# Antibody Fv designs against a Thermaceae YlxR domain-containing protein

Target sequence: MPVKHVPQRMCVACRARRPKRELLRIVLTEGGPVLDPSGRRPGRGAYVCPDNPECWAEKKLRRFAGAGAGVLSRALQTLLEPRDIGSTNPSDLTAQKAREG

Starting Fv, numbered sequentially along each chain: VH: EVQLLQSGAELVRPGALVKLSCKASGFTIRHVVIHWVKQRPEQGLEWFGWIIPTIDRTIYDPKFQGKASITADTSSNTAYLQLSSLTSEDTAVYYCAGTTSKTRAMDYWGQGTSVTVSS VL: DVLMTQTPLSLPVSLGDQASISCRSSQSLLDPNGNTYLEWYLQKPGQSPKLLIYKVSNRFSGVPDRFSGSGSGTDFTLKISRVEAEDLGVYYCFQSSHSPSTFGGGTKLEIK

Predicted complex (target, then binder):
């Protein structure tokens, strides 16, 4: 039987255990928590769900980050919130061209 | 033009492997989430998982984790779905879809890629 | 996994009628922050799905106001106040409050 174990880690916000590769790494530094998307920062890692907005809430992060929970929450939102890409339908561009012409 | 353009139809044999592509134009996939959705002939939609290209993280429905591999290449602005060990159950249309706004929903869809597994 | 159950499976209507589609989840979709990630999609014949409603009741840009979503917890409804021919297709509810995200089985709206 295969006994290969997929590494599991616990999300610091919701405490769910998930495959490590599904989670976003955080490193606590002297300056506070820092996001580590590449996984290359030295130090002890902690993990958070990148797919679950409730895990980015300051209150859910307080046990882990204490006073740094607000900064961590904002950093997660800044990194992970989708931007409006200004999705321009060709029809919208046509209307704009008509005004210009 | 803003779009998600998917690769062409595939006719493949059982046991084969196929890699489908989903290329964004008019925007960068670095700031969106790309989902993959399966639809078998005359059946409903089935969510496979997503990739968050900005952090290179992939989340799967556990049912598909051994079947599907989702990747992205931000330099080519393309997401990929690789399907392995194909069977007739894999005959379907495969959509990529993007979460591209504050809706947090699949607000932009590709045209779909038809995969037919035939012996 | 959260099971999403839609009723009815098929909904024949006359043009101008009101249509109502139900979606029930096997677990509450309300998260600790008060958000409910329940969406509705329409797939017209031969087309890709498109987003209609997100977070229960918010219409996506360009969606006519004859579409409305409502509900909470485990029970959700999509209503179309006056069905038009262009509304024909299959409607899906979808939840992303729980991993893995799951679709309902679909409701086919047919013009009779």
């Amino acid at each position: 039987m295969p006994v290969k174990h997929v590494p599991q880690r616990m999300c610091v916000a919701c405490r769910a255990r998930r495959p490590k590769r599904e989670l976003l790494r955080i490193v606590l530094t002297e300056g506070g928590p820092v996001l580590d998307p590449s996984g290359r920062r030295p130090g002890r890692g902690a993990y958070v769900c990148p797919d679950n907005p409730e895990c980015w809430a300051e209150k859910k992060l307080r046990r882990f980050a204490g006073a740094g929970a607000g900064v961590l929450s904002r950093a997660l939102q800044t990194l992970l919130e989708p931007r409006d890409i200004g999705s321009t339908n060709p029809s919208d561009l046509t209307a704009q061209k008509a005004r210009e012409g | 033009e803003v779009q998600l353009l998917q690769s062409g139809a595939e006719l493949v044999r059982p046991g084969a492997l196929v890699k489908l592509s989903c290329k964004a134009s008019g925007f960068t996939i670095r700031h969106v989430v790309i989902h993959w959705v399966k639809q078998r002939p005359e059946q409903g939609l089935e969510w496979f998982g997503w990739i968050i290209p900005t952090i290179d993280r992939t989340i799967y429905d556990p049912k598909f984790q051994g079947k599907a591999s989702i990747t992205a290449d931000t330099s080519s602005n393309t997401a990929y779905l690789q399907l392995s060990s194909l069977t007739s159950e894999d005959t379907a249309v495969y959509y990529c879809a993007g979460t591209t706004s504050k809706t947090r929903a699949m607000d932009y869809w590709g045209q779909g890629t038809s995969v037919t597994v035939s012996s | 996994d959260v099971l999403m159950t839609q009723t009815p499976l098929s909904l024949p209507v006359s043009l101008g009628d009101q249509a109502s589609i139900s979606c029930r989840s096997s677990q509450s979709l309300l998260d600790p922050n008060g958000n409910t990630y329940l969406e509705w999609y329409l797939q017209k014949p031969g087309q890709s799905p498109k987003l209609l409603i997100y977070k229960v009741s918010n219409r996506f840009s360009g969606v006519p106001d004859r579409f409305s979503g409502s509900g909470s917890g485990t029970d959700f409804t999509l209503k179309i106040s006056r069905v038009e021919a262009e509304d024909l297709g299959v409607y899906y509810c979808f939840q992303s409050s729980h991993s893995p995200s799951t679709f309902g089985g679909g409701t086919k709206l047919e013009i009779k």

All structures and outcomes here are computed, not measured, and may not reflect real binding.

## Heavy T100D + heavy R104S

Put simply, heavy T100D + R104S is predicted to make the Fv bind far less tightly. It has no reliable placement on the target. In the starting design, the current lead, heavy Arg104 rests against target Pro53 and heavy Thr100 grazes target Pro82. Serine may be too short, or aspartate too polar beside proline.

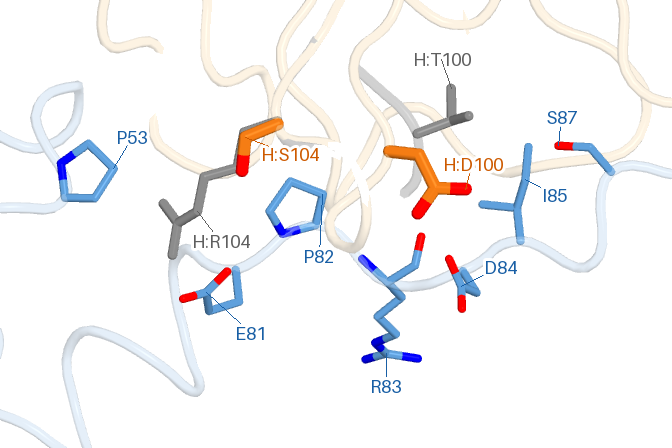
Heavy T100D + R104S overlaid on the earlier pose near target Pro53 and Pro82, with old side chains gray, new ones orange and target residues blue. Dashes in these pictures mark polar contacts in a single prediction; the text follows the consensus of the predictions, so the two can differ.

## Heavy R104L + light Y37L

This candidate brings a large predicted loss of affinity. Its position is uncertain. Light Tyr37 has no persistent contact to lose, so suspicion falls on heavy Leu104, which lacks arginine's reach and charge beside target Pro53.

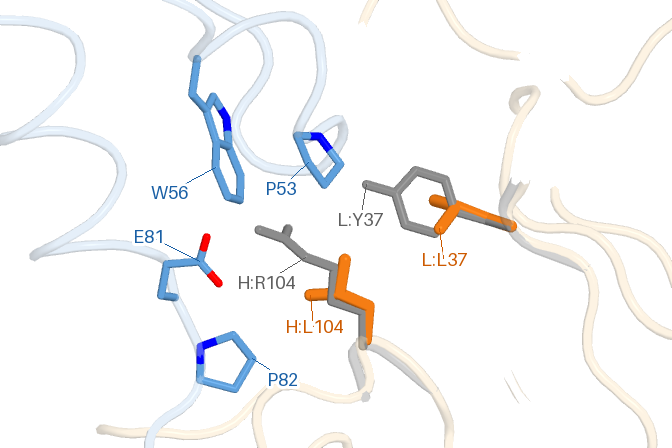
Heavy R104L + light Y37L overlaid on the earlier pose near target Pro53 and Trp56.

## Heavy K102P + heavy R104P

Predicted binding after these replacements is much worse than the current lead's. No dependable complex emerges. Heavy Lys102 has no lasting contact, but two prolines could distort CDR-H3, besides removing the arginine that meets target Pro53.

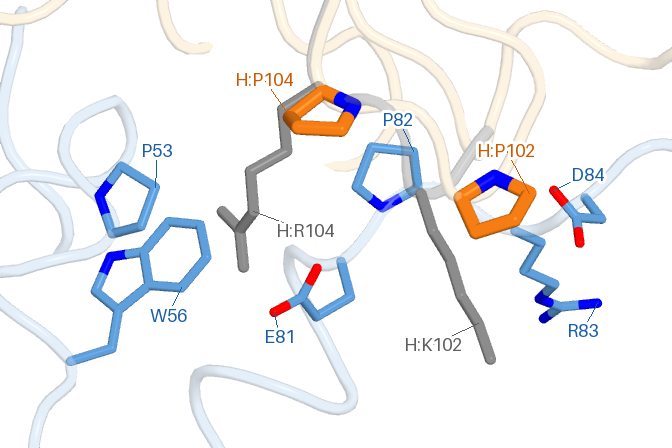
Heavy K102P + R104P overlaid on the earlier pose near target Pro53 and Glu81.

## Heavy F27L + heavy R57P

If tested, this candidate is expected to finish far behind the current lead. Its pose is unresolved. Heavy Phe27 only brushes target Ile85, whereas heavy Arg57 hydrogen-bonds to the target backbone at Leu23 and Pro37. Proline cannot donate those bonds and may bend CDR-H2.

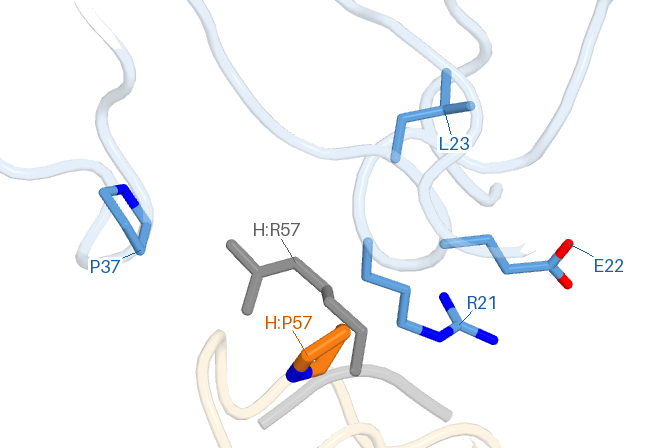
Heavy R57P near target Leu23 and Pro37.

## Heavy R57Y + heavy S101D

Binding-wise, this variant is predicted to be severely impaired. It cannot be placed reliably. A rigid ring may fit poorly where heavy Arg57 reaches the target backbone, and heavy Asp101 adds charge where serine skims target Pro82.

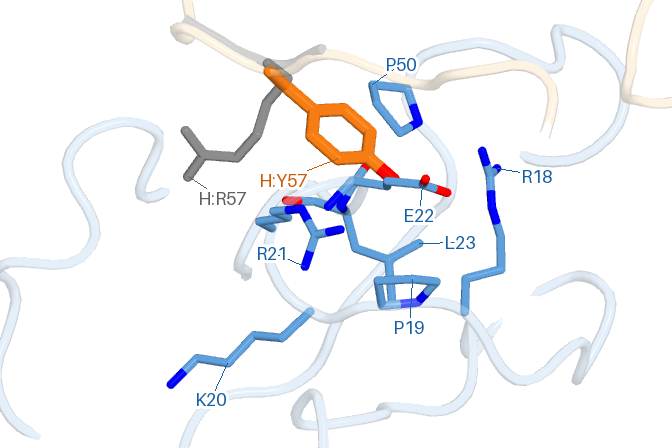
Heavy R57Y overlaid on the earlier pose near target Glu22, Leu23 and Pro50.

## Heavy R57M + light S99T

The prediction flags this pair as tighter than the current lead. Heavy Met57 trades arginine's backbone hydrogen bonds for packing against target Glu22, Leu23 and Pro50. Light Thr99 also meets Glu22, where serine had no regular contact. Those bonds are evidently dispensable, and a flexible, unbranched chain may be what suits heavy 57. Both replacements carry forward.

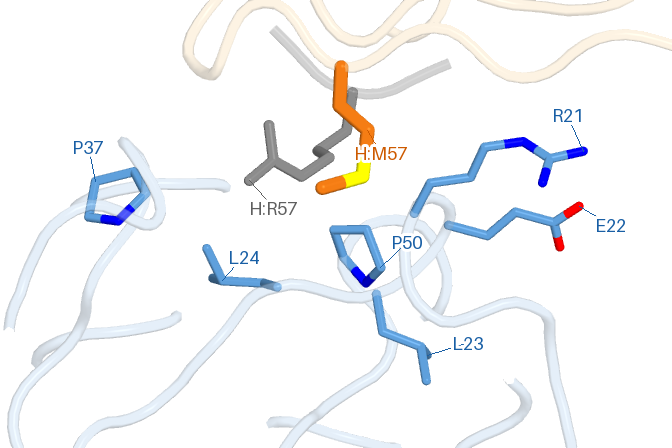
Heavy R57M near target Glu22, Leu23 and Pro50.

## Heavy T28M + heavy I59Y

Together these are predicted to loosen binding greatly. No trustworthy pose remains. Heavy Thr28 has no consistent contact, while heavy Ile59 lies against target Glu22, where tyrosine may be too bulky.

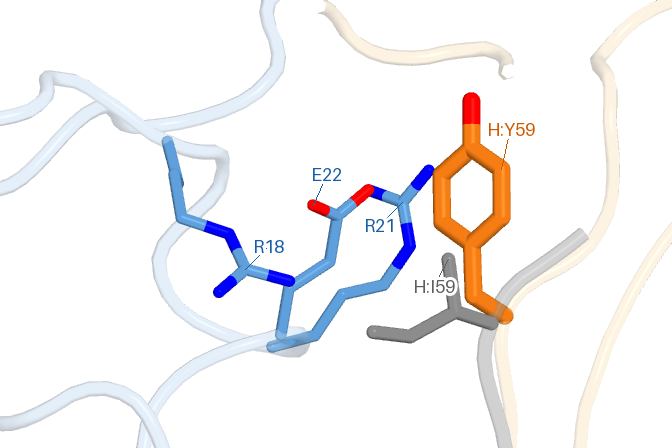
Heavy I59Y overlaid on the earlier pose near target Arg21 and Glu22.

## Heavy T54V + light K55Y

This candidate brings a large predicted gain in affinity. Light Tyr55 gives up lysine's salt bridge to target Glu54, instead lying against that residue and hydrogen-bonding to target Asn52. Heavy Val54, like threonine, just reaches target Leu79 and Leu80, though it is a closer chemical match.

The Fv also shifts. Heavy His31 gains a hydrogen bond to the target Leu79 backbone, heavy Val33 meets target Asp51, and heavy Ile59 meets target Arg21, while light Asn33 loses its bond to target Lys60. The benefit may come from this wider rearrangement. The candidate becomes the current lead.

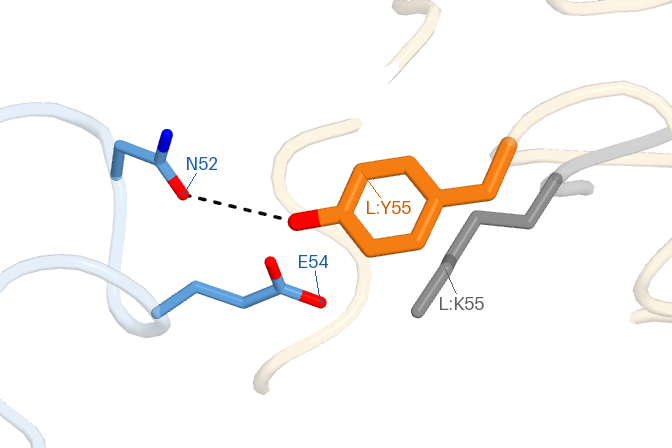
Light K55Y near target Asn52 and Glu54.

## Light P32R + light N35Y

Computed binding falls far below the current lead's. The pose becomes uncertain. Light Pro32 sits against target Arg15 and Ala16, where another arginine could be repelled. Light Asn35 hydrogen-bonds to target Glu54, where tyrosine may lack room.

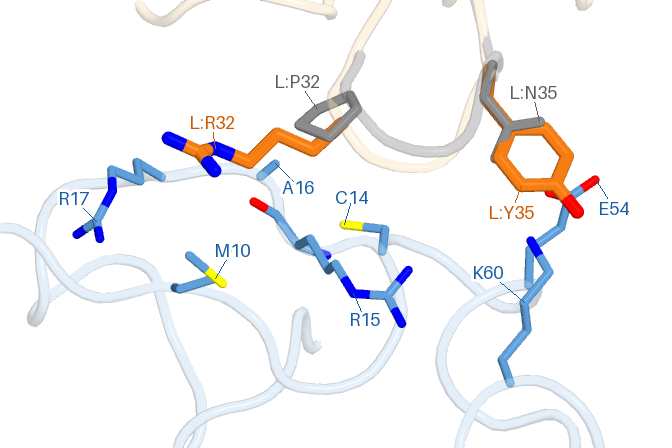
Light P32R + N35Y overlaid on the earlier pose near target Arg15, Ala16 and Glu54.

## Heavy G26D + heavy I55F

In a test, this pair would be expected to trail the current lead badly. No arrangement is convincing. Heavy Ile55 nestles among target Pro37, Pro50 and Leu79, a hydrophobic patch that phenylalanine may overfill. Heavy Asp26 also puts negative charge where glycine grazes target Asp84.

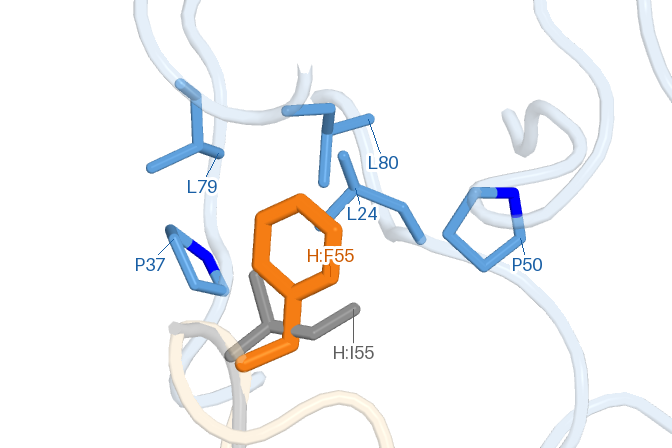
Heavy I55F overlaid on the earlier pose near target Pro37, Pro50 and Leu79.

## Heavy R104I + light T99D

Modelled binding is heavily impaired. The Fv has no reliable position. Heavy Arg104 rests on target Asn52 and Pro53, which isoleucine may not reach. Light Thr99 hydrogen-bonds to target Glu22, which would probably repel aspartate.

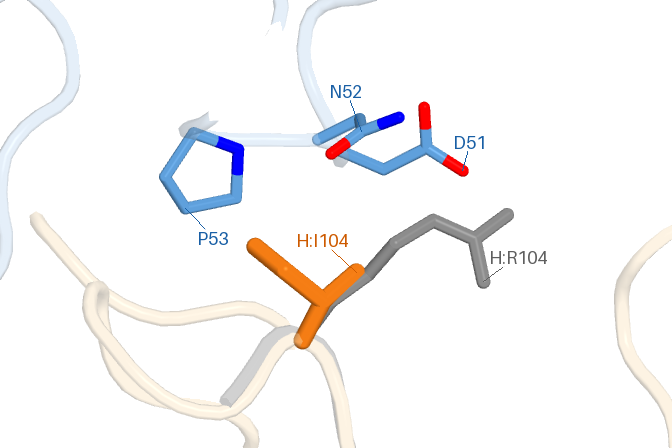
Heavy R104I overlaid on the earlier pose near target Asp51, Asn52 and Pro53.

## Heavy R30Y + light N33W

This pair is flagged as probably much looser than the current lead. Heavy 30 has no stable contact either way. Light Trp33 extends asparagine's contact with target Cys14 to Ala13, Glu54, Cys55 and Lys60, but the Fv moves. Heavy Val2 and Ile55 gain packing, while heavy Val33 and Ile52 leave target Asp51 and heavy Ile59 leaves target Arg21. The large ring may gain local contact at the expense of overall fit.

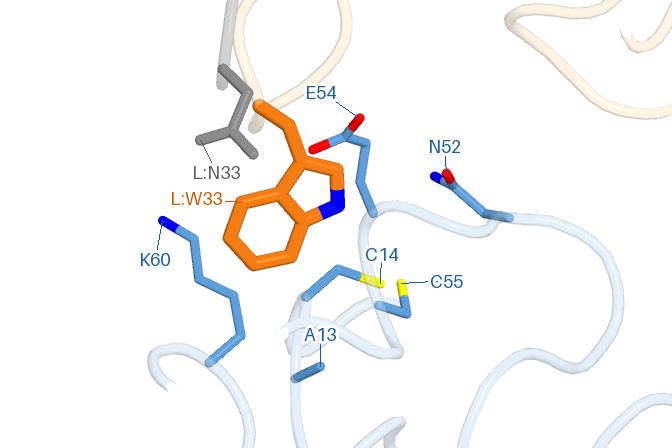
Light N33W near target Cys14, Glu54 and Lys60, with the old binder overlaid on the new pose.

## Heavy V54W + heavy K102H

Simply put, these replacements are predicted to weaken binding sharply. The complex is poorly defined. Tryptophan may crowd target Leu79 and Leu80, which heavy Val54 only skims, and histidine may not reproduce heavy Lys102's packing against target Pro53.

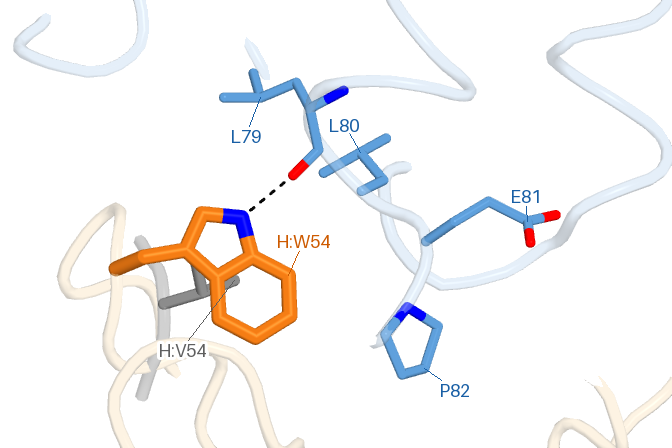
Heavy V54W near target Leu79 and Leu80.

## Heavy T28V + light Y37F

Here the prediction is a large affinity loss. Heavy 28 merely swaps a faint contact with target Arg83 for one with Ser87. Light Phe37 lacks the hydroxyl with which tyrosine now bonds to target Asn52, a plausible cause. As the pose moves, heavy Ile52 leaves target Asp51, and a new salt bridge from heavy Arg104 to Asp51 does not compensate.

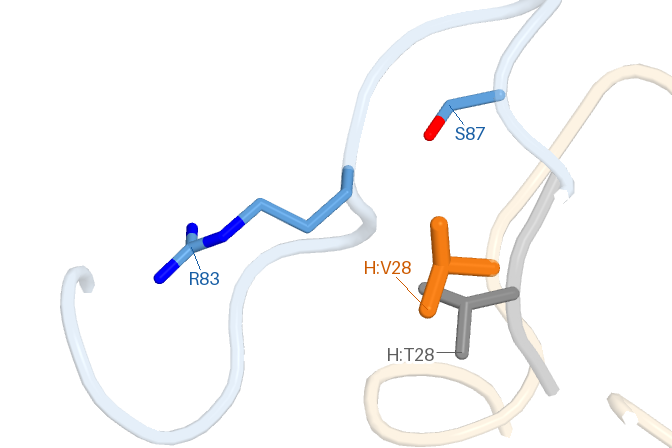
Heavy T28V near target Arg83 and Ser87.

## Heavy F27Y + heavy R30K

Predicted binding is worse than the current lead's. Heavy Tyr27 grazes target Asp84 as well as phenylalanine's neighbors, Arg83 and Ile85, and heavy 30 still has no regular partner. These contacts do not explain the decline.

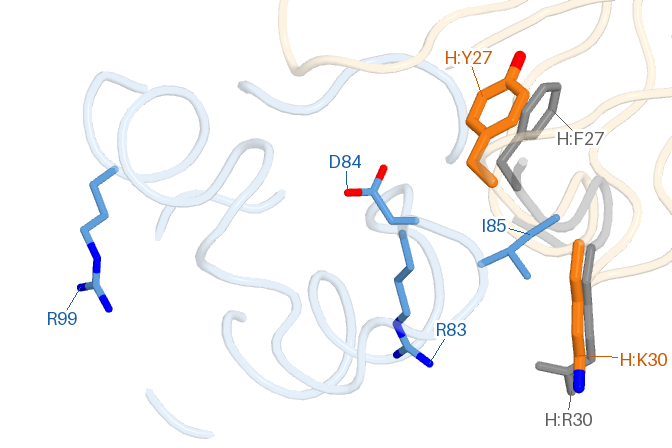
Heavy F27Y + R30K near target Arg83, Asp84 and Ile85.

## Heavy I59T + light N35G

If tested, this candidate is expected to come out about level with the current lead. Heavy Thr59 loses isoleucine's packing on target Arg21 but adds a hydrogen bond to target Glu22. Light Gly35 drops the bond to target Glu54, and heavy Arg104 gains a salt bridge to target Asp51. Gains and losses may cancel, and neither replacement is kept.

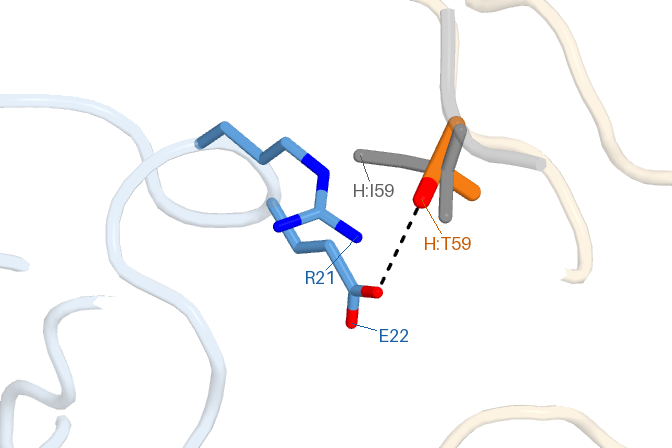
Heavy I59T near target Arg21 and Glu22.

## Heavy V33I + heavy T100V

Binding-wise, this variant is predicted to be improved. Heavy Ile33 keeps valine's packing on target Asp51, and heavy Val100, like threonine, brushes target Pro82. The pose adjusts: heavy Thr28 meets target Arg83, heavy His31 meets Pro82, and heavy Arg104 forms a salt bridge with Asp51, which heavy Ile52 leaves. Slightly more hydrophobic side chains may seat the loops better. Both join the current lead.

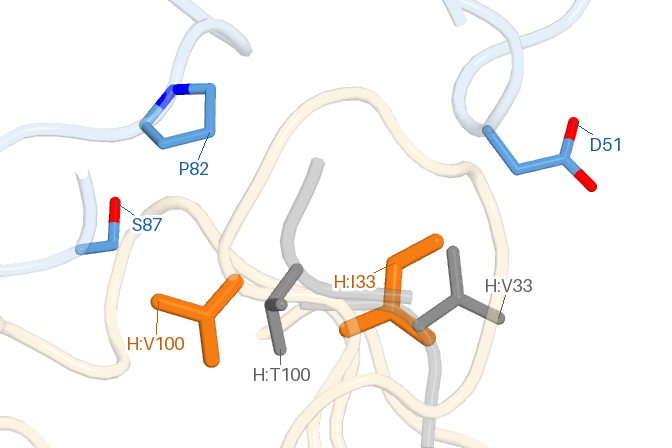
Heavy V33I + T100V near target Asp51 and Pro82.

## Heavy S101R + light Y55F

The prediction marks this pair as much looser than the current lead. Heavy Arg101 only grazes target Leu80, where serine had no lasting contact. Light Phe55 loses tyrosine's already faint contacts with target Asn52 and Glu54. The Fv shifts, and heavy Thr28 and His31 lose their hold on target Leu79, Pro82 and Arg83. New hydrogen bonds from heavy His31 and Lys102 to target Gln77, Thr78 and Glu81 apparently cannot make up for this.

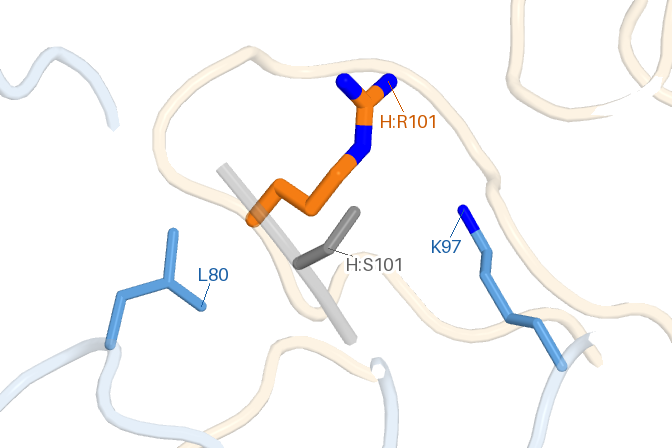
Heavy S101R near target Leu80, with the old binder overlaid on the new pose.

## What this target wants

The best design carries heavy V33I + T54V + R57M + T100V and light K55Y + S99T. It has a confidently modelled interface and is predicted to bind far better than the start.

Final sequence: VH: EVQLLQSGAELVRPGALVKLSCKASGFTIRHVIIHWVKQRPEQGLEWFGWIIPVIDMTIYDPKFQGKASITADTSSNTAYLQLSSLTSEDTAVYYCAGTVSKTRAMDYWGQGTSVTVSS VL: DVLMTQTPLSLPVSLGDQASISCRSSQSLLDPNGNTYLEWYLQKPGQSPKLLIYYVSNRFSGVPDRFSGSGSGTDFTLKISRVEAEDLGVYYCFQSSHTPSTFGGGTKLEIK

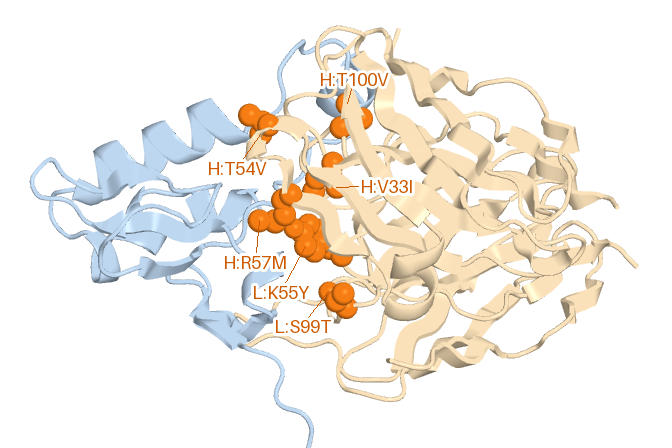
The final complex, with the target pale blue, the binder pale orange and side chains that differ from the start as orange spheres.

The predictions favor moderately sized hydrophobic side chains in CDR-H2. Heavy Ile52, Val54, Ile55 and Met57 together cover target Leu23, Leu24, Pro37, Pro50, Leu79 and Leu80. Nearby, heavy Thr28, His31 and Val32 hold the target's Leu79–Arg83 stretch, and heavy Ile33 rests on target Asp51.

They also favor long, positive side chains in CDR-H3, where heavy Lys102 pairs with target Glu81 and heavy Arg104 with target Asp51, despite target Arg18 nearby. In the light chain, they favor uncharged hydrogen-bonding groups: Tyr37 for target Asn52, Thr99 for target Glu22 and Asn33 for the target Cys14 backbone. Light Tyr55 is favored too, although its final contacts are faint.

They disfavor replacing heavy Arg104, adding prolines or aspartates to these loops, and putting large rings at heavy 54, 55, 57 and 59 or light 33 and 35. Every candidate pairs two replacements, so each single-position preference remains an inference.